Client: The target is an AAA family ATPase from Campylobacter helveticus, possibly a single domain of it: MIFIIGGESHTGKSLLAQNLLRKTSFPYLSLDLIKMGFVKLKNPPFKVDEDEKIANFFAPFLNNFIQSALENQQNYIIEGVYLRPKKLQKWLKNDECKILFFYFFLRRILNKIMR

The starting minibinder is: MNLYAFKSKEGRIKFERLLKEVGEKMVKIFAEGKSEEVINKAFSLYHKFVRAAMEDAEEALKLLKELYKLLS

Backbone model:
């Protein structure tokens, strides 16, 4: 079972992740911490403020991570800003994945409506 | 079909409120000790909403209202 929580910082995202961690005791994977791990490398693959490049870098990593975790019957809570609905689309049909998006999804819907 | 009703300031506010309230209810579904069947149904419907929101805003709004009713 994998919980995936996407959204901008300082939203209800952290409260949901804390509630899930308390209820499930699942391992917690913060993409912001993993991002900082990459940024601080000697030869980093991106800079801290390159949001689109970071999201594109994380997309294949996350899809492969989720695939491997499910194959090994592992449980995770994955939380971060760089979680894009379109890039995670295949997991929306998997009953072992529970995915929520905050604010980022709201803003995309609003932008479509306002065009 | 686009959601022309949400081009207005009032429509935008209603949509944002509904989306925020659904998010808050989804957060609480685990804390309230809901059954696994209710949780699975809620996430299944939410995933349909997310998929619809990428291509059909009118269907997305319909699913969001349905989800709100389920969580109420």
């Amino acid at each position: 079972m994998i919980f995936i929580i996407g959204g901008e910082s300082h939203t209800g995202k952290s409260l949901l992740a804390q509630n899930l961690l308390r209820k499930t005791s699942f391992p917690y994977l913060s993409l912001d911490l993993i991002k900082m791990g990459f940024v601080k490398l000697k030869n980093p693959p991106f800079k801290v403020d390159e949001d689109e490049k970071i999201a594109n870098f994380f997309a294949p990593f996350l899809n492969n991570f989720i695939q491997s975790a499910l194959e090994n019957q592992q449980n995770y809570i994955i939380e971060g800003v760089y979680l894009r609905p379109k890039k995670l689309q295949k997991w929306l049909k998997n009953d072992e994945c529970k995915i929520l998006f905050f604010y980022f999804f709201l803003r995309r819907i609003l932008n479509k409506i306002m065009r | 079909m686009n959601l022309y009703a949400f081009k207005s300031k009032e429509g935008r506010i209603k949509f944002e409120r509904l989306l925020k309230e659904v998010g808050e209810k989804m957060v609480k579904i685990f804390a309230e000790g809901k059954s696994e069947e209710v949780i699975n149904k809620a996430f299944s419907l939410y995933h349909k909403f997310v998929r619809a929101a990428m291509e059909d805003a009118e269907e997305a709004l319909k699913l969001l209202k349905e989800l709100y009713k389920l969580l109420s």

Consultant: Every structure and binding outcome here is a computed estimate, and none has been measured.

Client: Is the binder with Arg12→Trp/Gly23→Tyr/Phe43→Gly/Met54→Trp predicted to improve on the starting design?

Consultant: No, it is a long way behind, with no reliable docking. The binder's Arg12 originally rests on target Leu110, Phe43 on Lys98 and Ile99, and Met54 on Pro85, Lys86 and Gln89. Adding bulky rings while stripping away Phe43's may spoil the fit, but no single swap can be blamed.

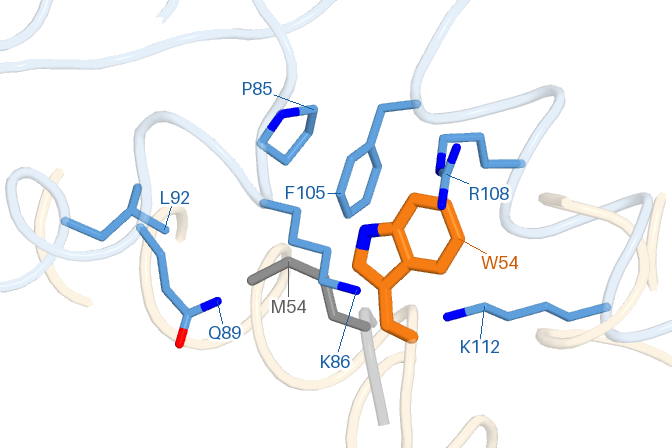
Met54→Trp is overlaid on the earlier pose near target Pro85, Lys86 and Gln89, with the old side chain gray, the new one orange and target residues blue. These views use one predicted model apiece and draw its polar contacts as dashes; the text goes by what most predictions agree on, which may be fewer bonds.

Client: Is predicted binding worse or better with Ala31→Pro?

Consultant: Better, so this becomes the current lead. In the binder's first helix, Ala31 grazes target Lys23, while proline grazes Asn19. Nearby, binder Met26 gains target Phe102, Val27 trades Leu16 for Gly12, and Phe30 trades Phe3 for Leu16. Proline's rigid ring may help indirectly by reseating the helix.

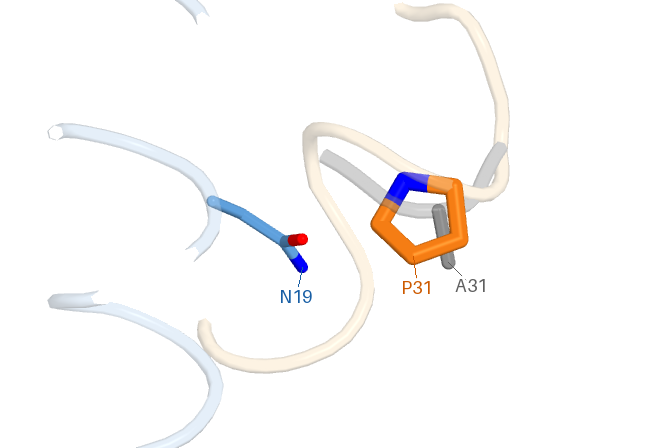
Ala31→Pro is shown beside target Asn19, with the binders superimposed.

Client: With Tyr46→Ser, is modelled binding tightened or loosened?

Consultant: Loosened, and greatly. From the binder's second helix, Tyr46 lies against target Leu100, Phe101 and Phe102 and hydrogen-bonds to the Phe101 backbone. Serine touches only Leu100, apparently too short to cover this hydrophobic strand or make the bond.

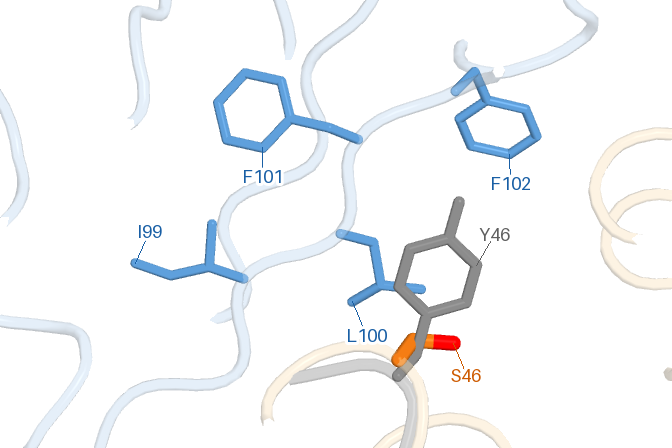
Tyr46→Ser is shown with target Leu100, Phe101 and Phe102.

Client: Is Val27→Ala expected to improve recognition of the target?

Consultant: No, predicted recognition worsens sharply. The binder's Val27 nestles among target Gly12, Leu15 and Phe102, and alanine keeps only Gly12. Valine's branches probably fill a hydrophobic space that a lone methyl cannot.

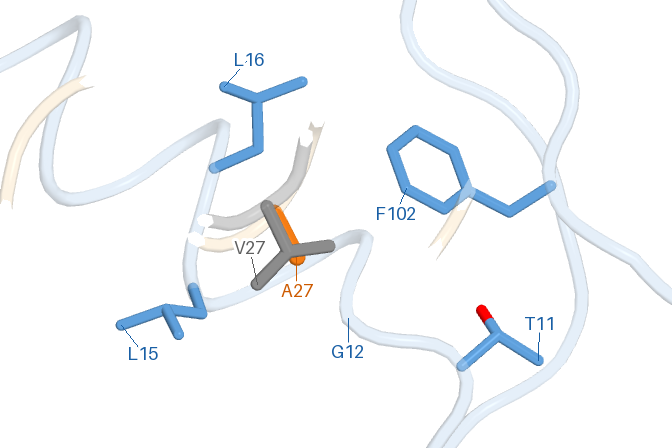
Val27→Ala is shown with target Gly12, Leu15 and Phe102.

Client: Does Gly23→Gln make the binder less effective in the predictions?

Consultant: No, about equally effective, and the current lead stays. The binder's Gly23 only brushes target Phe102. Glutamine leans on that ring and hydrogen-bonds to the backbone of Phe101 and Tyr103. The cost of shielding its amide from water may cancel the benefit.

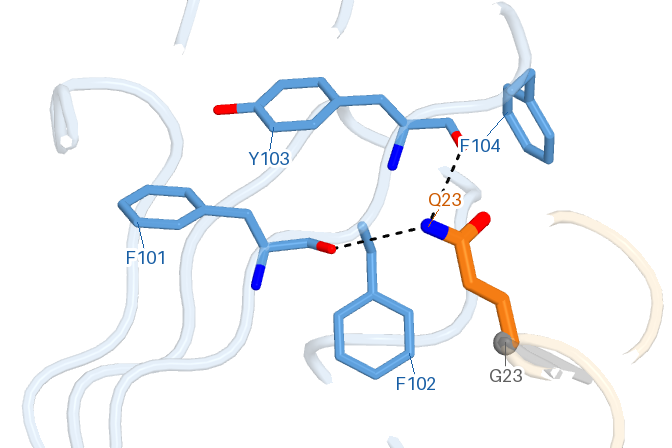
Gly23→Gln is shown with target Phe101, Phe102 and Tyr103.

Client: Is Leu19→Tyr/Pro31→Gln/Phe43→Tyr/His47→Trp a predicted improvement on the current lead?

Consultant: No, a large setback, with no dependable pose. In the lead, binder Phe43 sits among target Phe3, Leu16, Leu20, Lys98 and Leu100, while His47 hydrogen-bonds to the backbone of Leu92 and Ile99. Larger rings could crowd either site, though the loss of binder Pro31, or of Leu19 against target Ile109, may also matter.

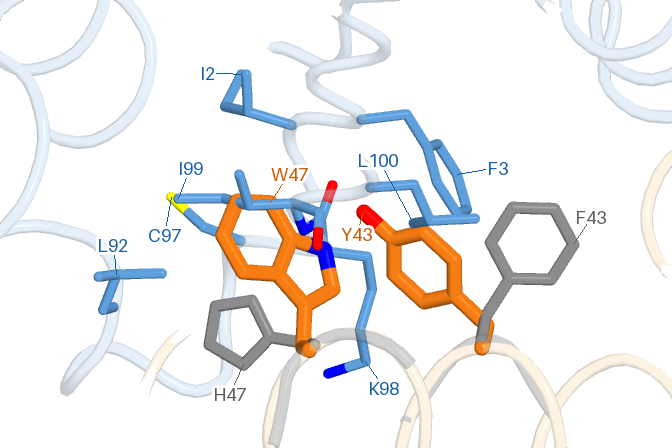
His47→Trp and Phe43→Tyr are overlaid on the earlier pose near target Phe3, Leu92, Lys98, Ile99 and Leu100.

Client: Is computed binding worse or better with Met26→Thr?

Consultant: Much worse, and the binder has no convincing placement. Its Met26 reaches from the first helix to target Leu100 and Phe102. Threonine is shorter, more polar and less comfortable in a helix, any of which could undermine that packing.

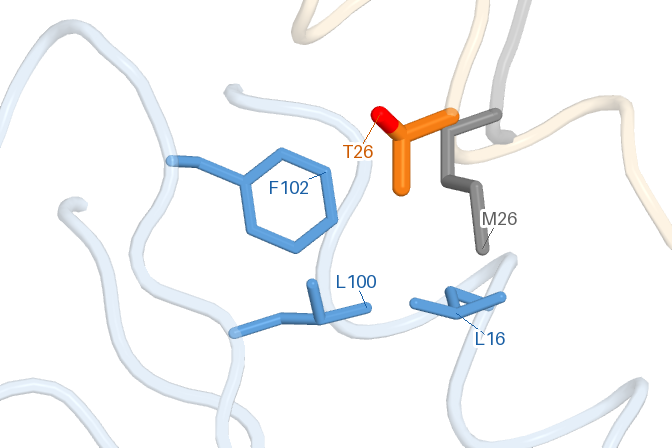
Met26→Thr is shown with target Leu16, Leu100 and Phe102.

Client: Does Lys20→Glu tighten or loosen predicted binding?

Consultant: It tightens it, by the look of it, and joins Pro31 in the current lead. Lys20, in the binder's first helix, has no lasting target contact. In a shifted pose, glutamate lies along target Phe104, Phe105 and Leu106 and hydrogen-bonds to the backbone of the latter two. Binder Leu19 also gains Phe105. A carboxylate can accept bonds from backbone amides, and probably suits the neighborhood of target Arg107 and Arg108 better than a positive charge.

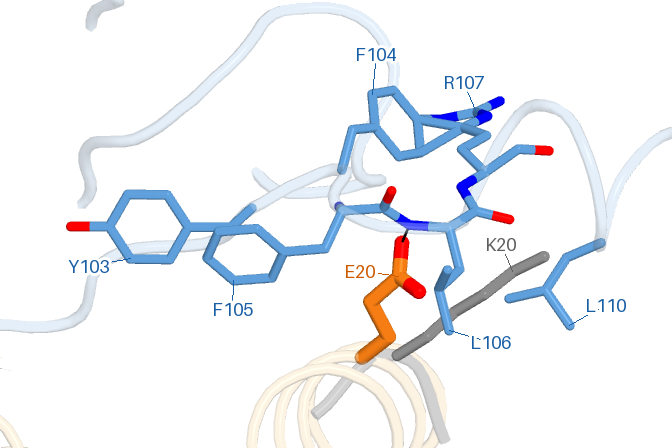
Lys20→Glu is shown with target Phe104, Phe105, Leu106 and Arg107.

Client: Does Glu16→Gln confer better recognition in the model?

Consultant: No, predicted recognition worsens. The binder's Glu16 rests against target Phe105, whereas glutamine only skims Leu106. The pose moves, and binder Glu20 loses Phe104 and Phe105. Since the two side chains are similar in shape, the negative charge may be what helps position the first helix.

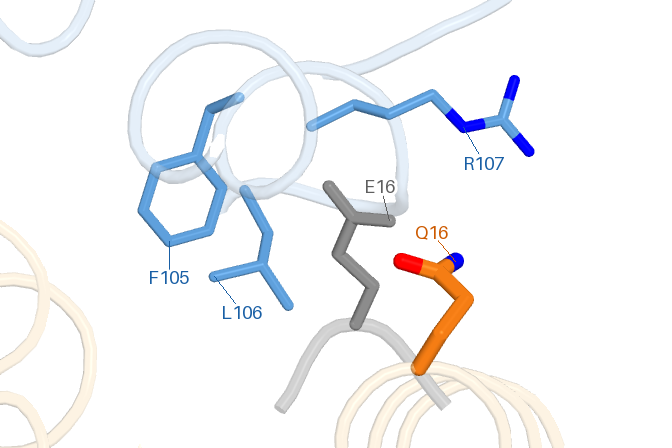
Glu16→Gln is shown with target Phe105, Leu106 and Arg107.

Client: On this lead, is Val27→Ala expected to make the binder less effective?

Consultant: Yes, less effective in the prediction. The binder's Val27 now meets target Gly12, Leu16 and Phe102, and alanine again retains only Gly12. Binder Met26 also loses target Leu100, and Tyr46 loses Phe102, suggesting that valine supports its neighbors' packing.

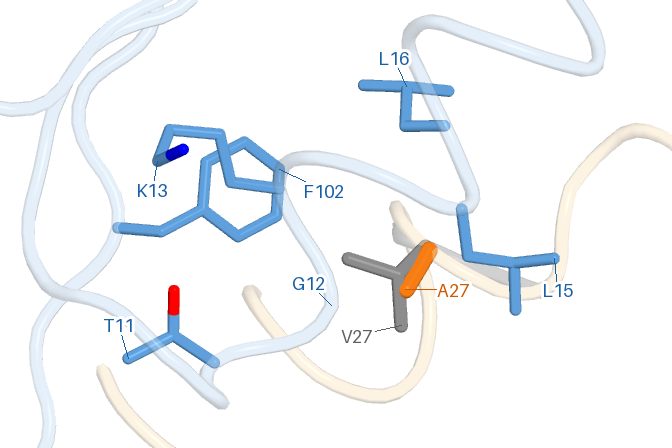
Val27→Ala is shown with target Gly12, Leu16 and Phe102.

Client: Is Arg51→Tyr predicted to improve on the current lead?

Consultant: No, it falls far behind. Both side chains, on the binder's second helix, lie against target Leu92 and Lys93, but tyrosine replaces arginine's hydrogen bond to the Leu92 backbone with one to Lys93. Binder Glu20 also loses target Phe105. Arginine's flexible reach to the backbone may matter, though these modest changes don't fully explain the drop.

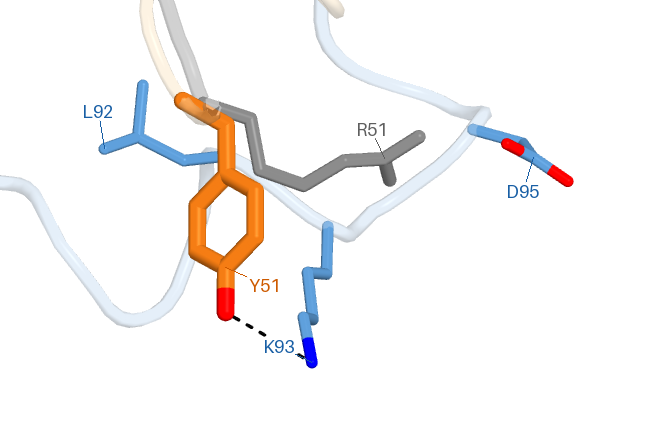
Arg51→Tyr is shown with target Leu92, Lys93 and Asp95.

Client: Is modelled binding worse or better with Tyr46→His?

Consultant: Far worse. Histidine keeps target Leu100, Phe101 and the backbone hydrogen bond, but misses Phe102. Binder Glu16, Leu19 and Glu20 all lose target Phe105. Taken with serine, this suggests the position needs a large ring reaching Phe102 as well as a hydrogen-bonding group.

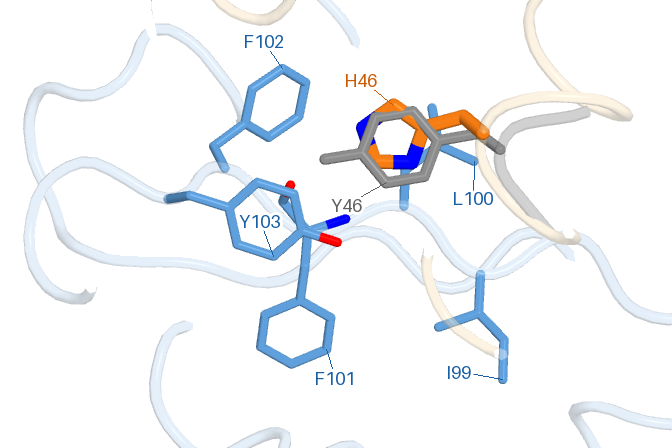
Tyr46→His is shown with target Leu100, Phe101 and Phe102.

Client: With His47→Asn, is predicted binding tightened or loosened?

Consultant: Loosened severely, with no trustworthy pose. From the binder's second helix, His47 hydrogen-bonds to the backbone of target Leu92, Cys97 and Ile99, while fitting against those residues and Lys98. Asparagine offers similar polar groups but presumably cannot fill the site as the ring does.

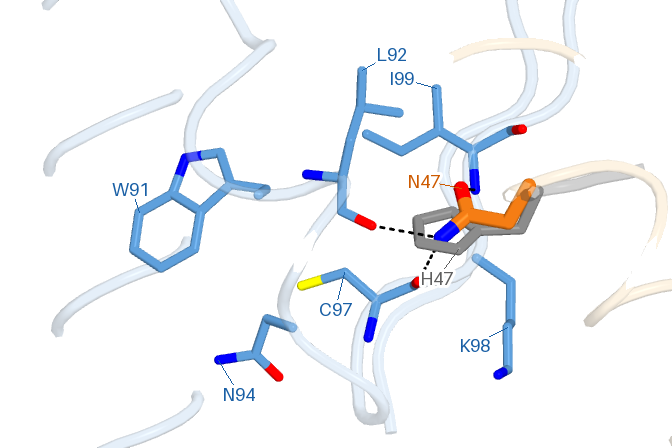
His47→Asn is shown with target Leu92, Cys97, Lys98 and Ile99.

Client: Is Ile13→Glu/Gly23→Gln/Phe30→Ile/Met54→Leu expected to improve recognition?

Consultant: Yes, predicted recognition improves, and all four swaps enter the current lead. Binder Glu13 grazes target Arg107, where isoleucine had no stable contact. Gln23 settles on target Phe102 and hydrogen-bonds to the Tyr103 backbone. Ile30 keeps target Asn19, Leu20 and Lys23 but gives up Leu16, and Leu54 keeps methionine's partners. Binder Glu20 exchanges its contacts with target Phe104 and Leu106 for a salt bridge to Arg108. Better charge pairing may contribute, but no swap can take the credit, and Gln23 alone was about neutral on an earlier lead.

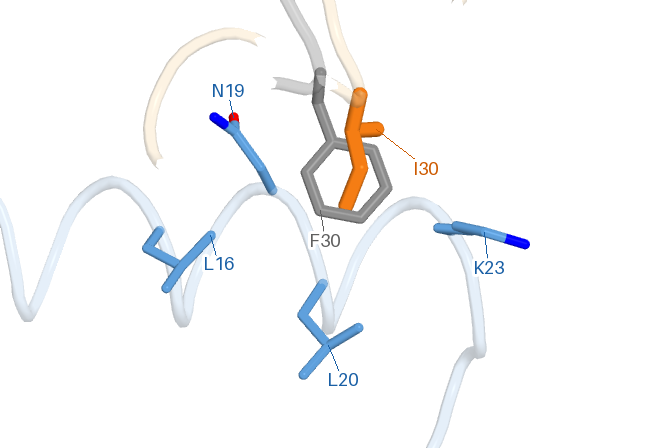
Phe30→Ile is shown with target Leu16, Asn19, Leu20 and Lys23.

Client: Does Val50→Leu render the binder less effective in the model?

Consultant: Yes, much less. Val50, on the binder's second helix, fits against target Leu92 and Leu100, while leucine meets Ile99 and Phe101 instead. Binder Tyr46 loses target Phe102, and Leu54 loses Pro85. The longer side chain seems to push its neighbors out of place.

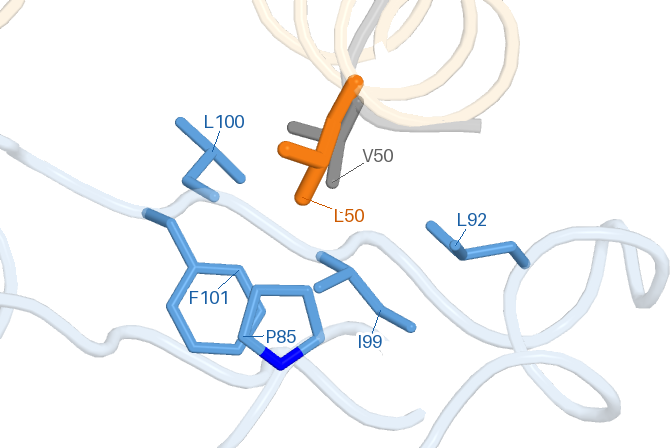
Val50→Leu is shown with target Leu92, Ile99, Leu100 and Phe101.

Client: Is His47→Asn a predicted improvement on this lead?

Consultant: No, it is far behind. This time there is a pose, and asparagine keeps the bonds to the backbone of target Leu92 and Ile99. It loses the Cys97 bond and packs only against Lys98, while binder Glu20 loses its salt bridge. Again, the ring's shape appears to matter alongside its polarity.

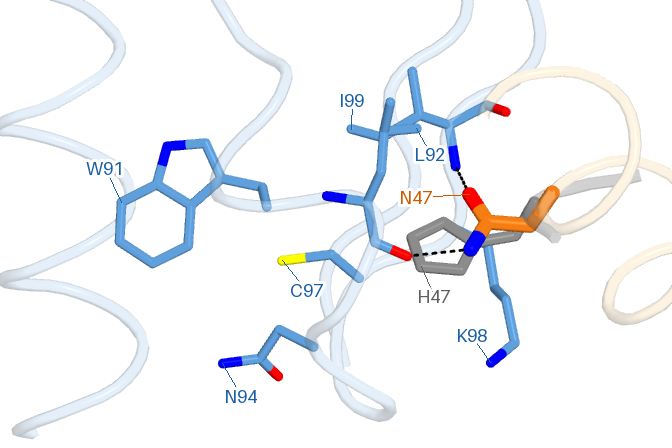
His47→Asn is shown with target Leu92, Cys97, Lys98 and Ile99.

Client: Is computed binding worse or better with Glu13→Val/Arg17→His/Phe43→Met/Leu54→Phe?

Consultant: Worse. Binder position 13 still only grazes target Arg107, and position 17 makes no lasting contact either way. Met43 keeps target Phe3, Leu20 and Leu100 but loses Leu16 and Lys98. Phe54 keeps target Pro85 but exchanges Lys86 and Gln89 for Leu92. Poorer packing at these two sites is plausible, though the swaps cannot be separated.

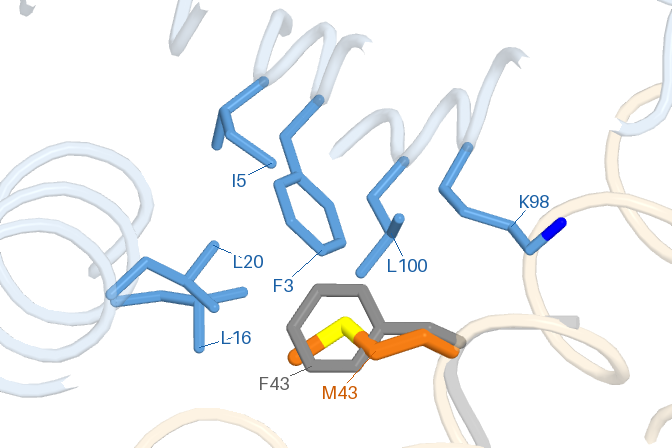
Phe43→Met is shown with target Phe3, Leu16, Leu20, Lys98 and Leu100.

Client: Which design comes out best overall?

Consultant: The one carrying Ile13→Glu/Lys20→Glu/Gly23→Gln/Phe30→Ile/Ala31→Pro/Met54→Leu. It has a confidently modelled interface and is predicted to bind far better than the start: MNLYAFKSKEGREKFERLLEEVQEKMVKIIPEGKSEEVINKAFSLYHKFVRAALEDAEEALKLLKELYKLLS

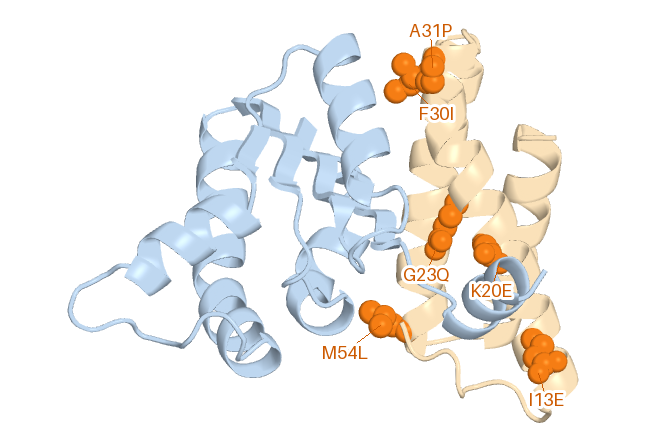
The final complex shows the target in pale blue and the binder in pale orange, with side chains that differ from the start as orange spheres.

Client: What does this target want from a binder?

Consultant: The predictions favor close hydrophobic packing around the target's strand from Cys97 to Phe102, combined with hydrogen bonds to its backbone. On the binder's second helix, that means a large bonding ring at Tyr46, a compact polar ring at His47, a small branched side chain at Val50 and a long hydrogen-bond donor at Arg51. Phe43 covers the patch around target Phe3 and Leu20, though it was never changed alone.

On the binder's first helix, they favor nonpolar Met26 and Val27 near target Phe102, proline at 31, and glutamates at 16 and 20, which in the final model form salt bridges with target Arg107 and Arg108. Glu13, Gln23, Ile30 and Leu54 are supported only as a group.

The predictions argue against shrinking binder positions 26, 27, 46 or 47, lengthening Val50, putting tyrosine at 51, neutralizing Glu16 or adding several bulky rings at once.